# A nanobody interface on a family 2 glycosyltransferase

The surface covered by the binder is a patch of loops bordered by helices and strands, on a glycosyltransferase family 2 protein from the Terrabacteria group. The binder is a 120-residue nanobody. All structures and binding effects described here are computed and have yet to be tested by experiment.

Target sequence: PGVARMMALSRASGELIKALDADDLLTPGALSRDIAVLADPAIDWTTCRVLDLLPDGTTAGFDSDPDEGPIERGAILRHWQRNGYVSSVVAGTLCIRRELLLELGGWMALPASEDTGLILAANACSDGYFIATCGMFYRKWPGQVTKSAAHNDDGERLARMRLIEERAEVMLAGRRCRATPSRTDPGSPPGSASGT

Starting nanobody: EVQLVESGGGLVQPGGSLRLSCTTSTSLSNIVIMGWYRQAPGKQRELVASITLLGTEYYADSMKGRFTISRDNARNTVFLEMNNLTTEDTAVYYCNAKTKVSIVRLESYWGQGTQVTVSS

Modelled complex:
């Protein structure tokens, strides 16, 4: 799934990991725009606008896309909670610093919700940026099947959703107490940073 | 496609109570938000209460303490308990269901509405 499709990118500003799915169509300049934004050390991750590519060759956007720029911490979680558990951004467009990804434990993402859990956590504890230039197309065709084998039972689906929510809420609360969101110093006791 | 059938509306005196029901054609586990809206004559449709798949309840400020939303998954039914009704609660009440059609999109379904009339 999504974890198996992440790959390393340019190291001009450190090692970056870009989420990719085999079926996604990146637009020209998408990776270059991610890299350019992440040259600013205050930005920890990016996402970008996605358009549906319809069978007739036209494209359609989404009303919930954010404006170009920084994404307020917790905003994606609040949108998800208030709007029927849909994300305001497409987690499959994530480009994130490798160090932060490792801190967040991204490979522990649930099969059907793996990208969502990661982006909610990243938004809760670090600083993201939305790139309004379209960076990816989702191809749509008649008769497209959207069934997911990872949603094999309602109890399991609800448990995954609760886990994703709880993780992001804990990170958002703890993030307000931390001075350095991407701290990777093993052995530091919880709460030892001066920004608690 | 989700079909919604409301019931339980009617005429009631001020101070009275009513229980509205909304039965869905699909399991409630397929619906990420169920809600009740109302529209009084000459007014815009407004949210009254909603309940999410994970059980979080929301109430418009004027309904807090008087109205309670709940669900019965076994009967695919969502309820609105309305207490201490006033003439200002007179409206057509609509059930709404939102389903997830993609990671970023919801689709909304509406019932035909049930009339609630509060008058002495």
């Amino acid at each position: 799934p999504g974890v198996a499709r992440m790959m390393a990118l340019s190291r001009a500003s450190g090692e970056l990991i870009k989420a990719l799915d085999a079926d996604d169509l990146l637009t020209p300049g998408a990776l270059s725009r991610d890299i350019a934004v992440l040259a600013d050390p205050a930005i920890d991750w990016t996402t970008c606008r996605v358009l549906d590519l319809l069978p007739d060759g036209t494209t359609a956007g989404f009303d919930s896309d954010p404006d170009e720029g920084p994404i307020e911490r917790g905003a994606i979680l609040r949108h998800w909670q208030r709007n029927g558990y849909v994300s305001s951004v497409v987690a499959g467009t994530l480009c994130i610093r490798r160090e932060l990804l490792l801190e967040l434990g991204g490979w522990m993402a649930l099969p059907a919700s793996e990208d969502t859990g990661l982006i909610l956590a990243a938004n809760a504890c670090s600083d993201g940026y939305f790139i309004a230039t379209c960076g990816m197309f989702y191809r749509k065709w008649p008769g497209q099947v959207t069934k997911s084998a990872a949603h094999n039972d309602d109890g399991e689906r609800l448990a995954r959703m609760r886990l994703i929510e709880e993780r992001a809420e804990v990170m958002l609360a703890g993030r307000r107490c931390r001075a350095t969101p991407s701290r990777t110093d093993p052995g530091s006791p919880p709460g030892s940073a001066s920004g608690t | 496609e989700v079909q919604l059938v409301e019931s339980g509306g009617g005429l009631v005196q001020p101070g009275g109570s009513l229980r509205l029901s909304c039965t869905t054609s699909t399991s409630l586990s397929n619906i990420v938000i169920m809600g009740w809206y109302r529209q009084a004559p000459g007014k815009q449709r407004e949210l009254v209460a909603s309940i999410t798949l994970l059980g979080t309840e929301y109430y418009a400020d004027s309904m807090k303490g008087r109205f309670t939303i709940s669900r019965d998954n076994a009967r695919n039914t969502v309820f609105l308990e309305m207490n201490n009704l006033t003439t200002e609660d007179t409206a057509v009440y609509y059930c709404n269901a939102k389903t997830k059609v993609s990671i970023v999109r919801l689709e909304s379904y509406w019932g035909q509405g049930t009339q609630v009339t509060v008058s002495s």

Residues are numbered sequentially along each chain, without an antibody numbering scheme. Each mutant is built from, and compared with, the best design so far, called the working design. The starting nanobody cannot be placed reliably on the target.

## The CDRs and the target's loops

When S29->F + L53->Y + S102->I is introduced, the predicted complex is weaker. These edits put a larger side chain in each CDR, but the mutant's position is as uncertain as its parent's, so contacts cannot explain the decline. The starting design is retained.

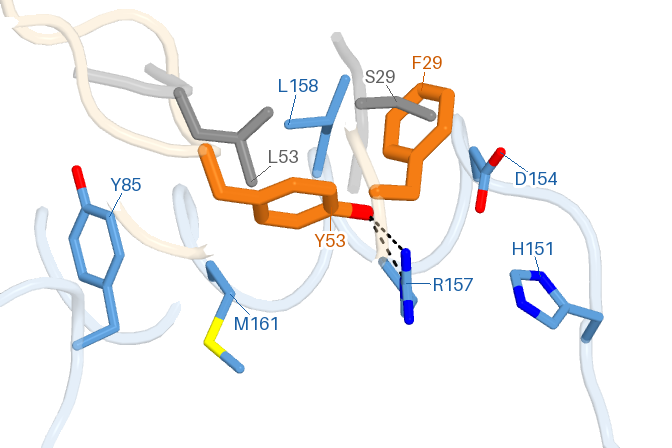
L53->Y and S29->F near target Y85, D154, R157 and L158, with old side chains in gray, new ones in orange and target residues in blue. Only one of the repeated predictions is pictured each time, with dashes for its possible hydrogen bonds; only those that persist from model to model count as bonds in the text.

The change I103->E, in CDR3, tightens the binder's predicted hold. The nanobody now adopts a defined position, with E103 forming a backbone-to-backbone hydrogen bond with target S87 and a hydrogen bond to target T116. A carboxylate can accept hydrogen bonds where isoleucine's side chain cannot, which may help settle the loop. This mutant becomes the working design.

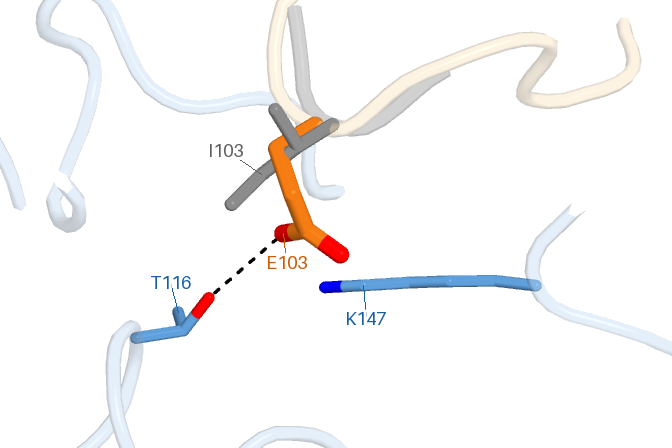
I103->E with target T116 and K147.

The V32->T + V104->R mutant is predicted to be beneficial. In CDR1, T32 keeps valine's contact with target G84 and Y85, and adds a hydrogen bond to the G84 backbone. In CDR3, V104 rests against target F62 and V90. Arginine keeps these contacts and extends to target S88 and V89, forming a salt bridge with D65 and hydrogen bonds to S64 and the backbone of S87 and S88.

Binder L54 also gains a backbone hydrogen bond to target Y85 and contact with E165. Both edits appear to add polar bonds while preserving packing, though their shares of the gain cannot be separated. Both are carried forward.

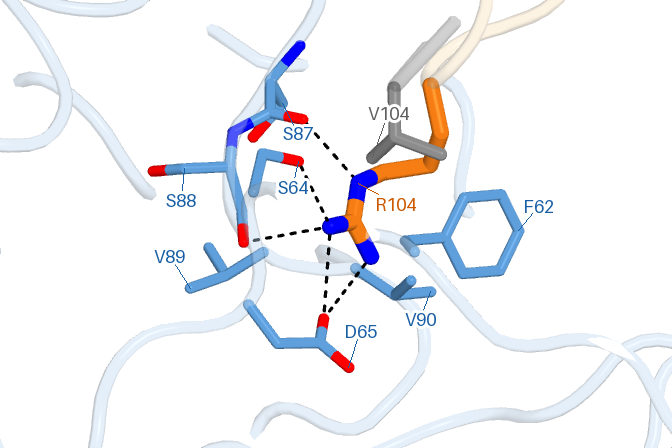
V104->R with target F62, S64, D65 and S87 to V90.

## The surface around target F62 and Y85

Here I33->L, in CDR1, is examined, and predicted binding is essentially unaffected. Leucine lies against target N83 and G84 just as its isomer does, although binder L54 loses the contacts it had just gained. The edit is not adopted.

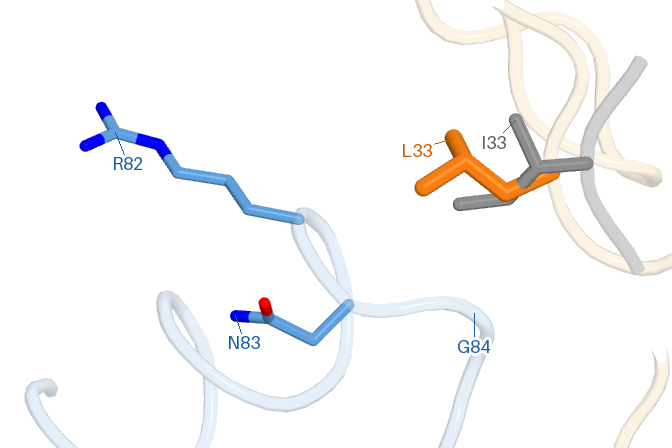
I33->L with target R82, N83 and G84.

With L54->K + V101->I + R104->E, the modelled complex is much weaker. The binder no longer has a dependable position. In the working design, L54 of CDR2 lies against target Y85, M161, R162 and E165, while V101 only grazes target T146. Placing a charge at 54, and an acid at 104 where arginine pairs with target D65, could each be costly. The mutant is discarded.

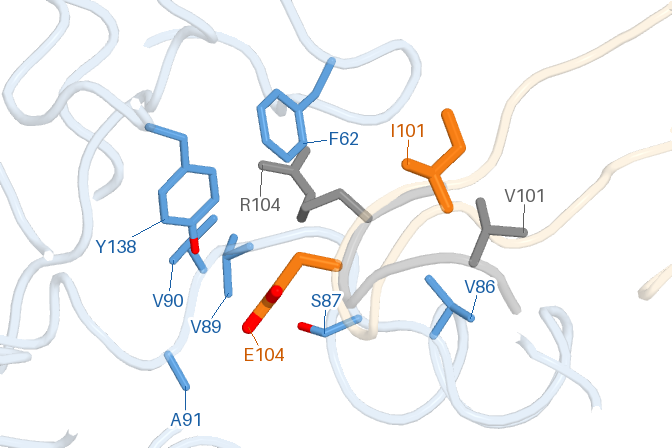
R104->E and V101->I with target F62, S87, V89 and V90.

Making the change R104->T + R105->M loosens the predicted hold. Of the R104 network, threonine keeps only the contact with target V90. Methionine at 105 still meets target F62 but cannot form arginine's salt bridge with target D52. Losing the polar bonds of this CDR3 pair probably explains the decline, and both arginines stay.

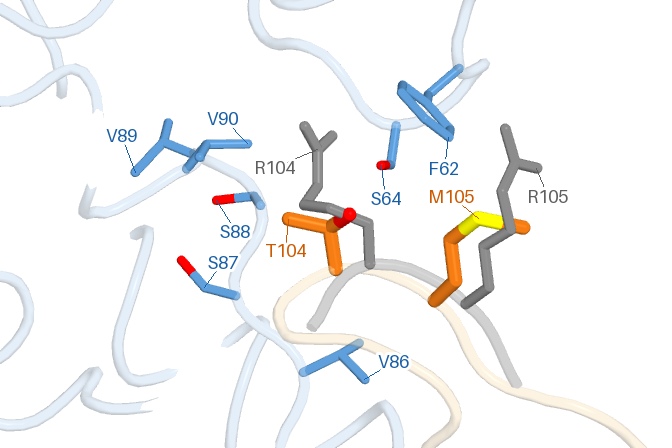
R104->T and R105->M with target F62, S64 and S87 to V90.

For the R105->Y mutant, the computed verdict is detrimental. Tyrosine keeps the contact with target F62 and hydrogen-bonds to target D52 in place of the salt bridge, while binder R104 loses contact with target S88 and V89. This single edit suggests that a neutral donor does not fully replace arginine here, and it is dropped.

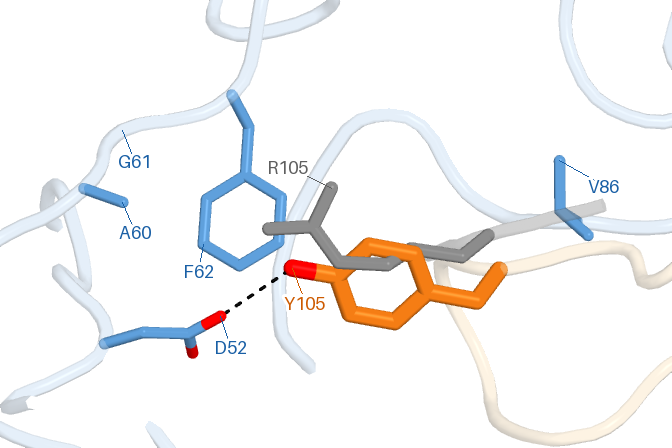
R105->Y with target D52, G61 and F62.

Next, S29->D + E103->G + R104->P + L106->P is examined. Predicted binding is greatly diminished, and the binder's placement becomes unreliable. In the working design, S29 of CDR1 hydrogen-bonds to target D154, which an aspartate would probably repel. The other edits remove the E103 and R104 side chains and the leucine that meets target G84 and V86. Glycine and proline may also reshape CDR3. None of the edits is kept.

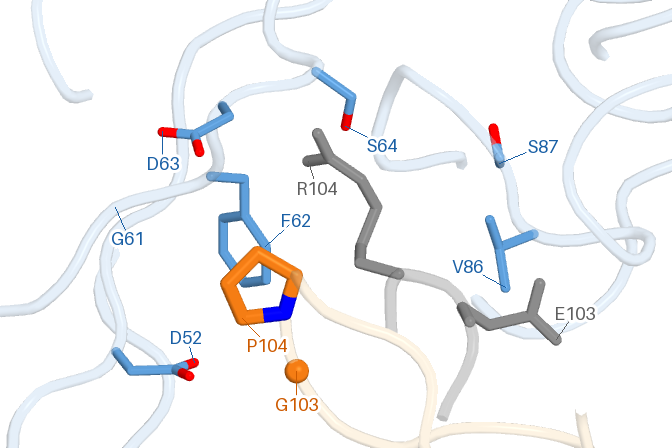
R104->P and E103->G, with the mutant laid onto the earlier design's pose, near target F62, S64, V86 and S87.

When L53->I + L54->W + R105->V is introduced, the predicted complex is far weaker. No trustworthy arrangement emerges, so any explanation rests on the old contacts. Binder L53 sits against target Y85, L158 and M161, beside L54. Branching at 53 and a bulky ring at 54 may fit this helix face poorly, and valine at 105 cannot pair with target D52. The working design stands.

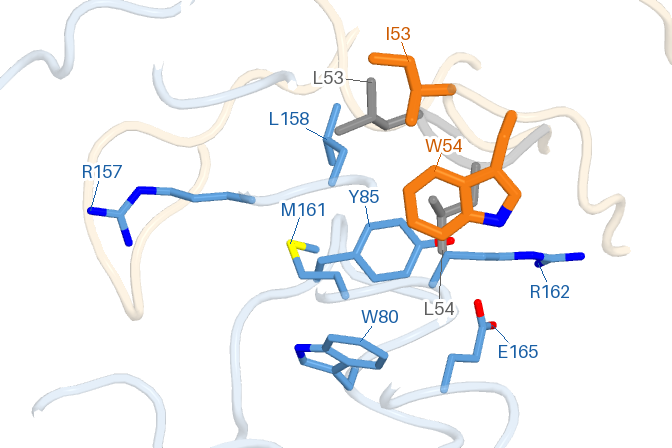
L54->W and L53->I with target Y85, L158, M161, R162 and E165.

## The target's helical flank and adjoining loops

The change I33->L + Y58->N + T99->L gives a tighter predicted hold, which the contacts do not readily explain. L33 only brushes target G84, and binder positions 58 and 99 make no persistent target contact before or after. Elsewhere, binder E103 gains contact with target V90 and R104 with target S87, while L54 loses its backbone hydrogen bond to target Y85.

Since I33->L alone makes little difference, the gain may come from the other edits or from the combination, perhaps through loop shape. All three enter the working design.

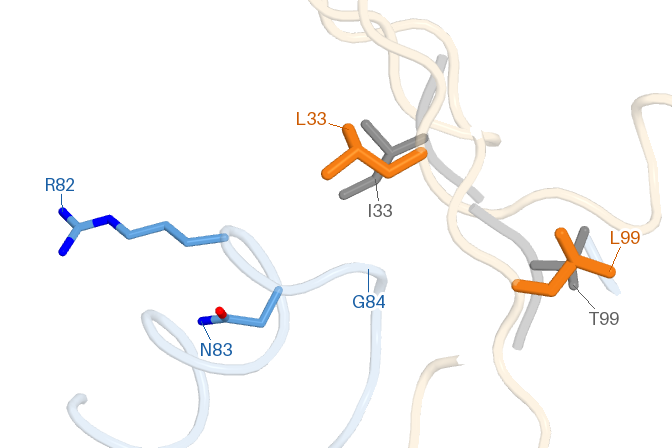
I33->L and T99->L with target R82, N83 and G84.

The R104->T + R105->F mutant is computed to be strongly detrimental. T104 retains only target F62. F105 loses arginine's links to target D52, F62 and the G61 backbone, and merely skims V86. Binder E103 regains a hydrogen bond to target T116 but loses V90 and its bond to the A91 backbone. The arginines appear to support the neighbouring CDR3 contacts as well as their own, and they are retained.

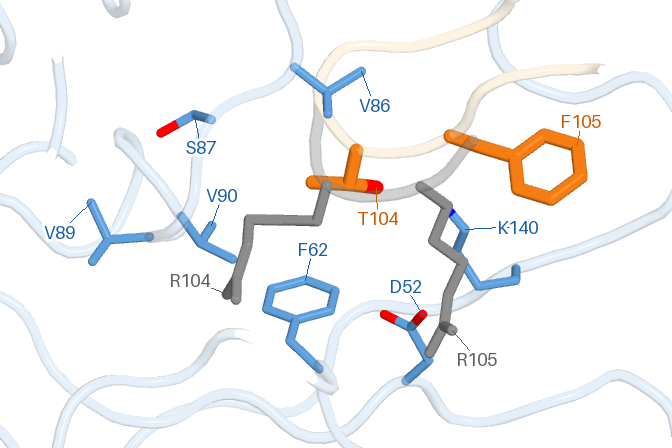
R104->T and R105->F with target D52, F62, V86 and V90.

Here S29->Y + T52->F + L53->I + R105->M is examined, and predicted binding is diminished. Y29 lies against target D154 and L158 but lacks serine's hydrogen bond to D154. In CDR2, F52 touches target R82, G84 and Y85 but lacks threonine's hydrogen bond to Y85. I53 exchanges target M161 for Y85, and M105 keeps only target F62. The added packing apparently fails to repay the lost polar bonds, and the mutant is set aside.

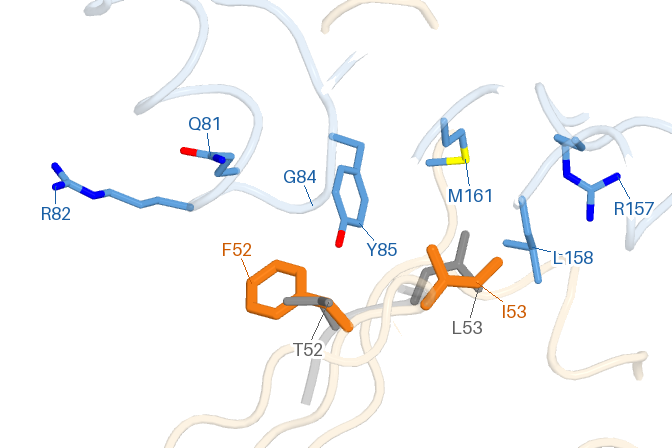
L53->I and T52->F with target R82, G84, Y85, L158 and M161.

With S29->A + L53->T + R105->D, the modelled complex is much weaker. A29 keeps a backbone hydrogen bond to target R157 but has no hydroxyl for D154, and T53 trades target M161 for Y85. D105 makes only glancing contact with target F62 and V86, and puts an acid where arginine paired with target D52. That reversal may contribute, though it is not tested alone. The edits are not kept.

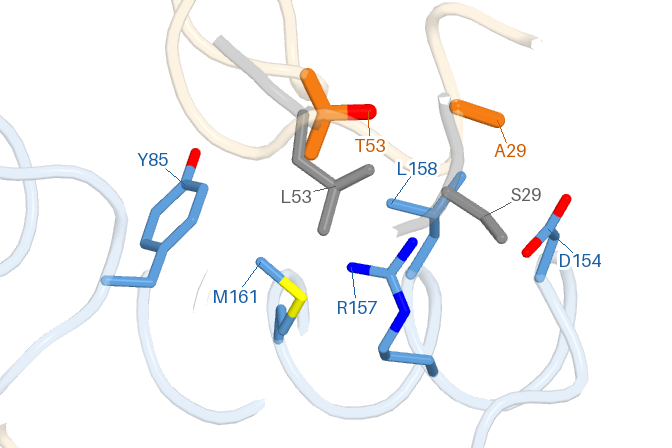
L53->T and S29->A with target Y85, D154, R157, L158 and M161.

Changing S29->E + L53->T + R105->K loosens the predicted hold. E29 brings a like charge close to target D154, and T53 again loses target M161. K105 remains positive yet misses target D52 and only grazes V86, suggesting that charge alone is insufficient at this position. Binder T56 gains a hydrogen bond to target E165, but E103 loses target V90 and A91. The working design is unchanged.

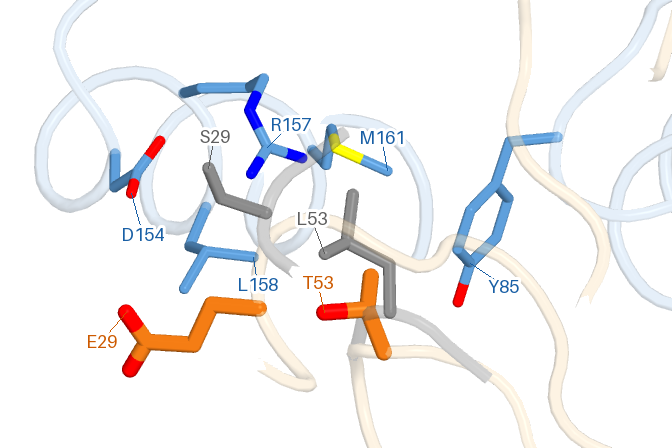
L53->T and S29->E with target Y85, D154, R157, L158 and M161.

For N30->I + T52->N + K98->L + L106->G, the computed verdict is beneficial. N52 preserves threonine's packing and hydrogen bond with target Y85, and its longer amide also bonds to the backbone of target Q81. L98 meets target N83 and I30 lightly touches target D154 and R157, where their predecessors made no lasting contact. G106 gives up most of leucine's contact with target G84 and V86.

Binder L33 now lies against target R82 and N83, and the backbone hydrogen bond of L54 moves from target R162 to Y85. A closer fit along target Q81 to Y85 is a plausible cause, though no single edit can be credited. All four are adopted.

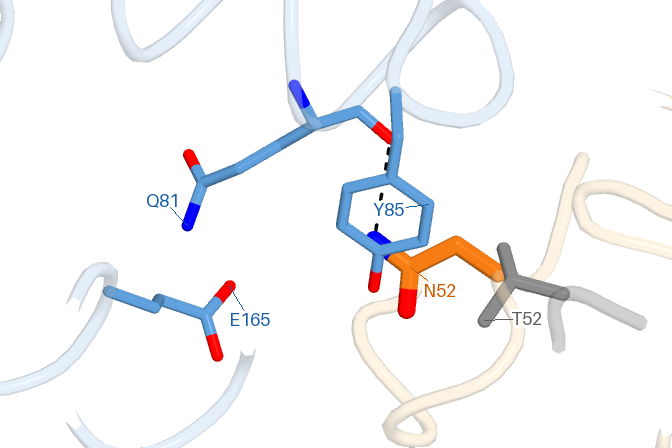
T52->N with target Q81, Y85 and E165.

## The assembled interface

This last mutant is the best design overall. Its predicted binding is far better than that of the starting nanobody, and its modelled interface is well defined.

Final nanobody: EVQLVESGGGLVQPGGSLRLSCTTSTSLSIITLMGWYRQAPGKQRELVASINLLGTENYADSMKGRFTISRDNARNTVFLEMNNLTTEDTAVYYCNALLKVSERRGESYWGQGTQVTVSS

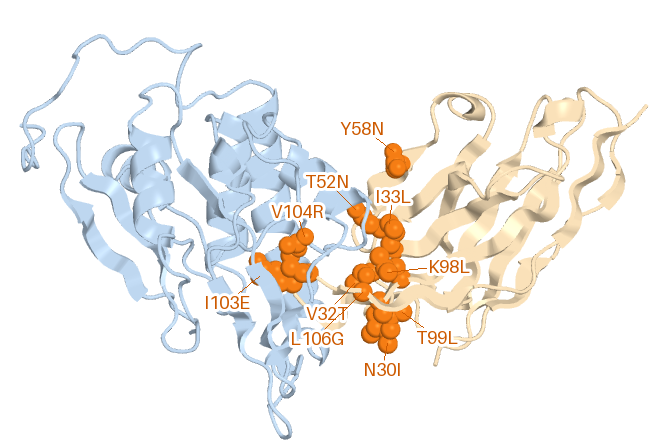
The whole final complex, with the target in pale blue, the binder in pale orange and side chains that differ from the start as orange spheres.

The predictions favor an interface carried by three charged CDR3 residues. Binder E103 pairs with the backbone of target S87 and hydrogen-bonds to Y138 and the A91 backbone. Binder R104 spans target F62 and S87 to V90 while pairing with D65, and binder R105 bridges to target D52. Both sites appear to suit a long side chain ending in a guanidinium group.

Around target Y85, the predictions favor compact polar residues that both pack and hydrogen-bond, namely binder T32 and N52. Leucines at binder 53 and 54 cover the target helix from L158 to E165, leucines at 33 and 98 meet target N83, and serine at 29 offers a hydroxyl to target D154. Most of these preferences are inferred from combined edits.

The predictions argue against replacing either CDR3 arginine, placing acids opposite target D52, D65 or D154, putting proline in the contacting part of CDR3, and trading hydrogen bonds for hydrophobic bulk.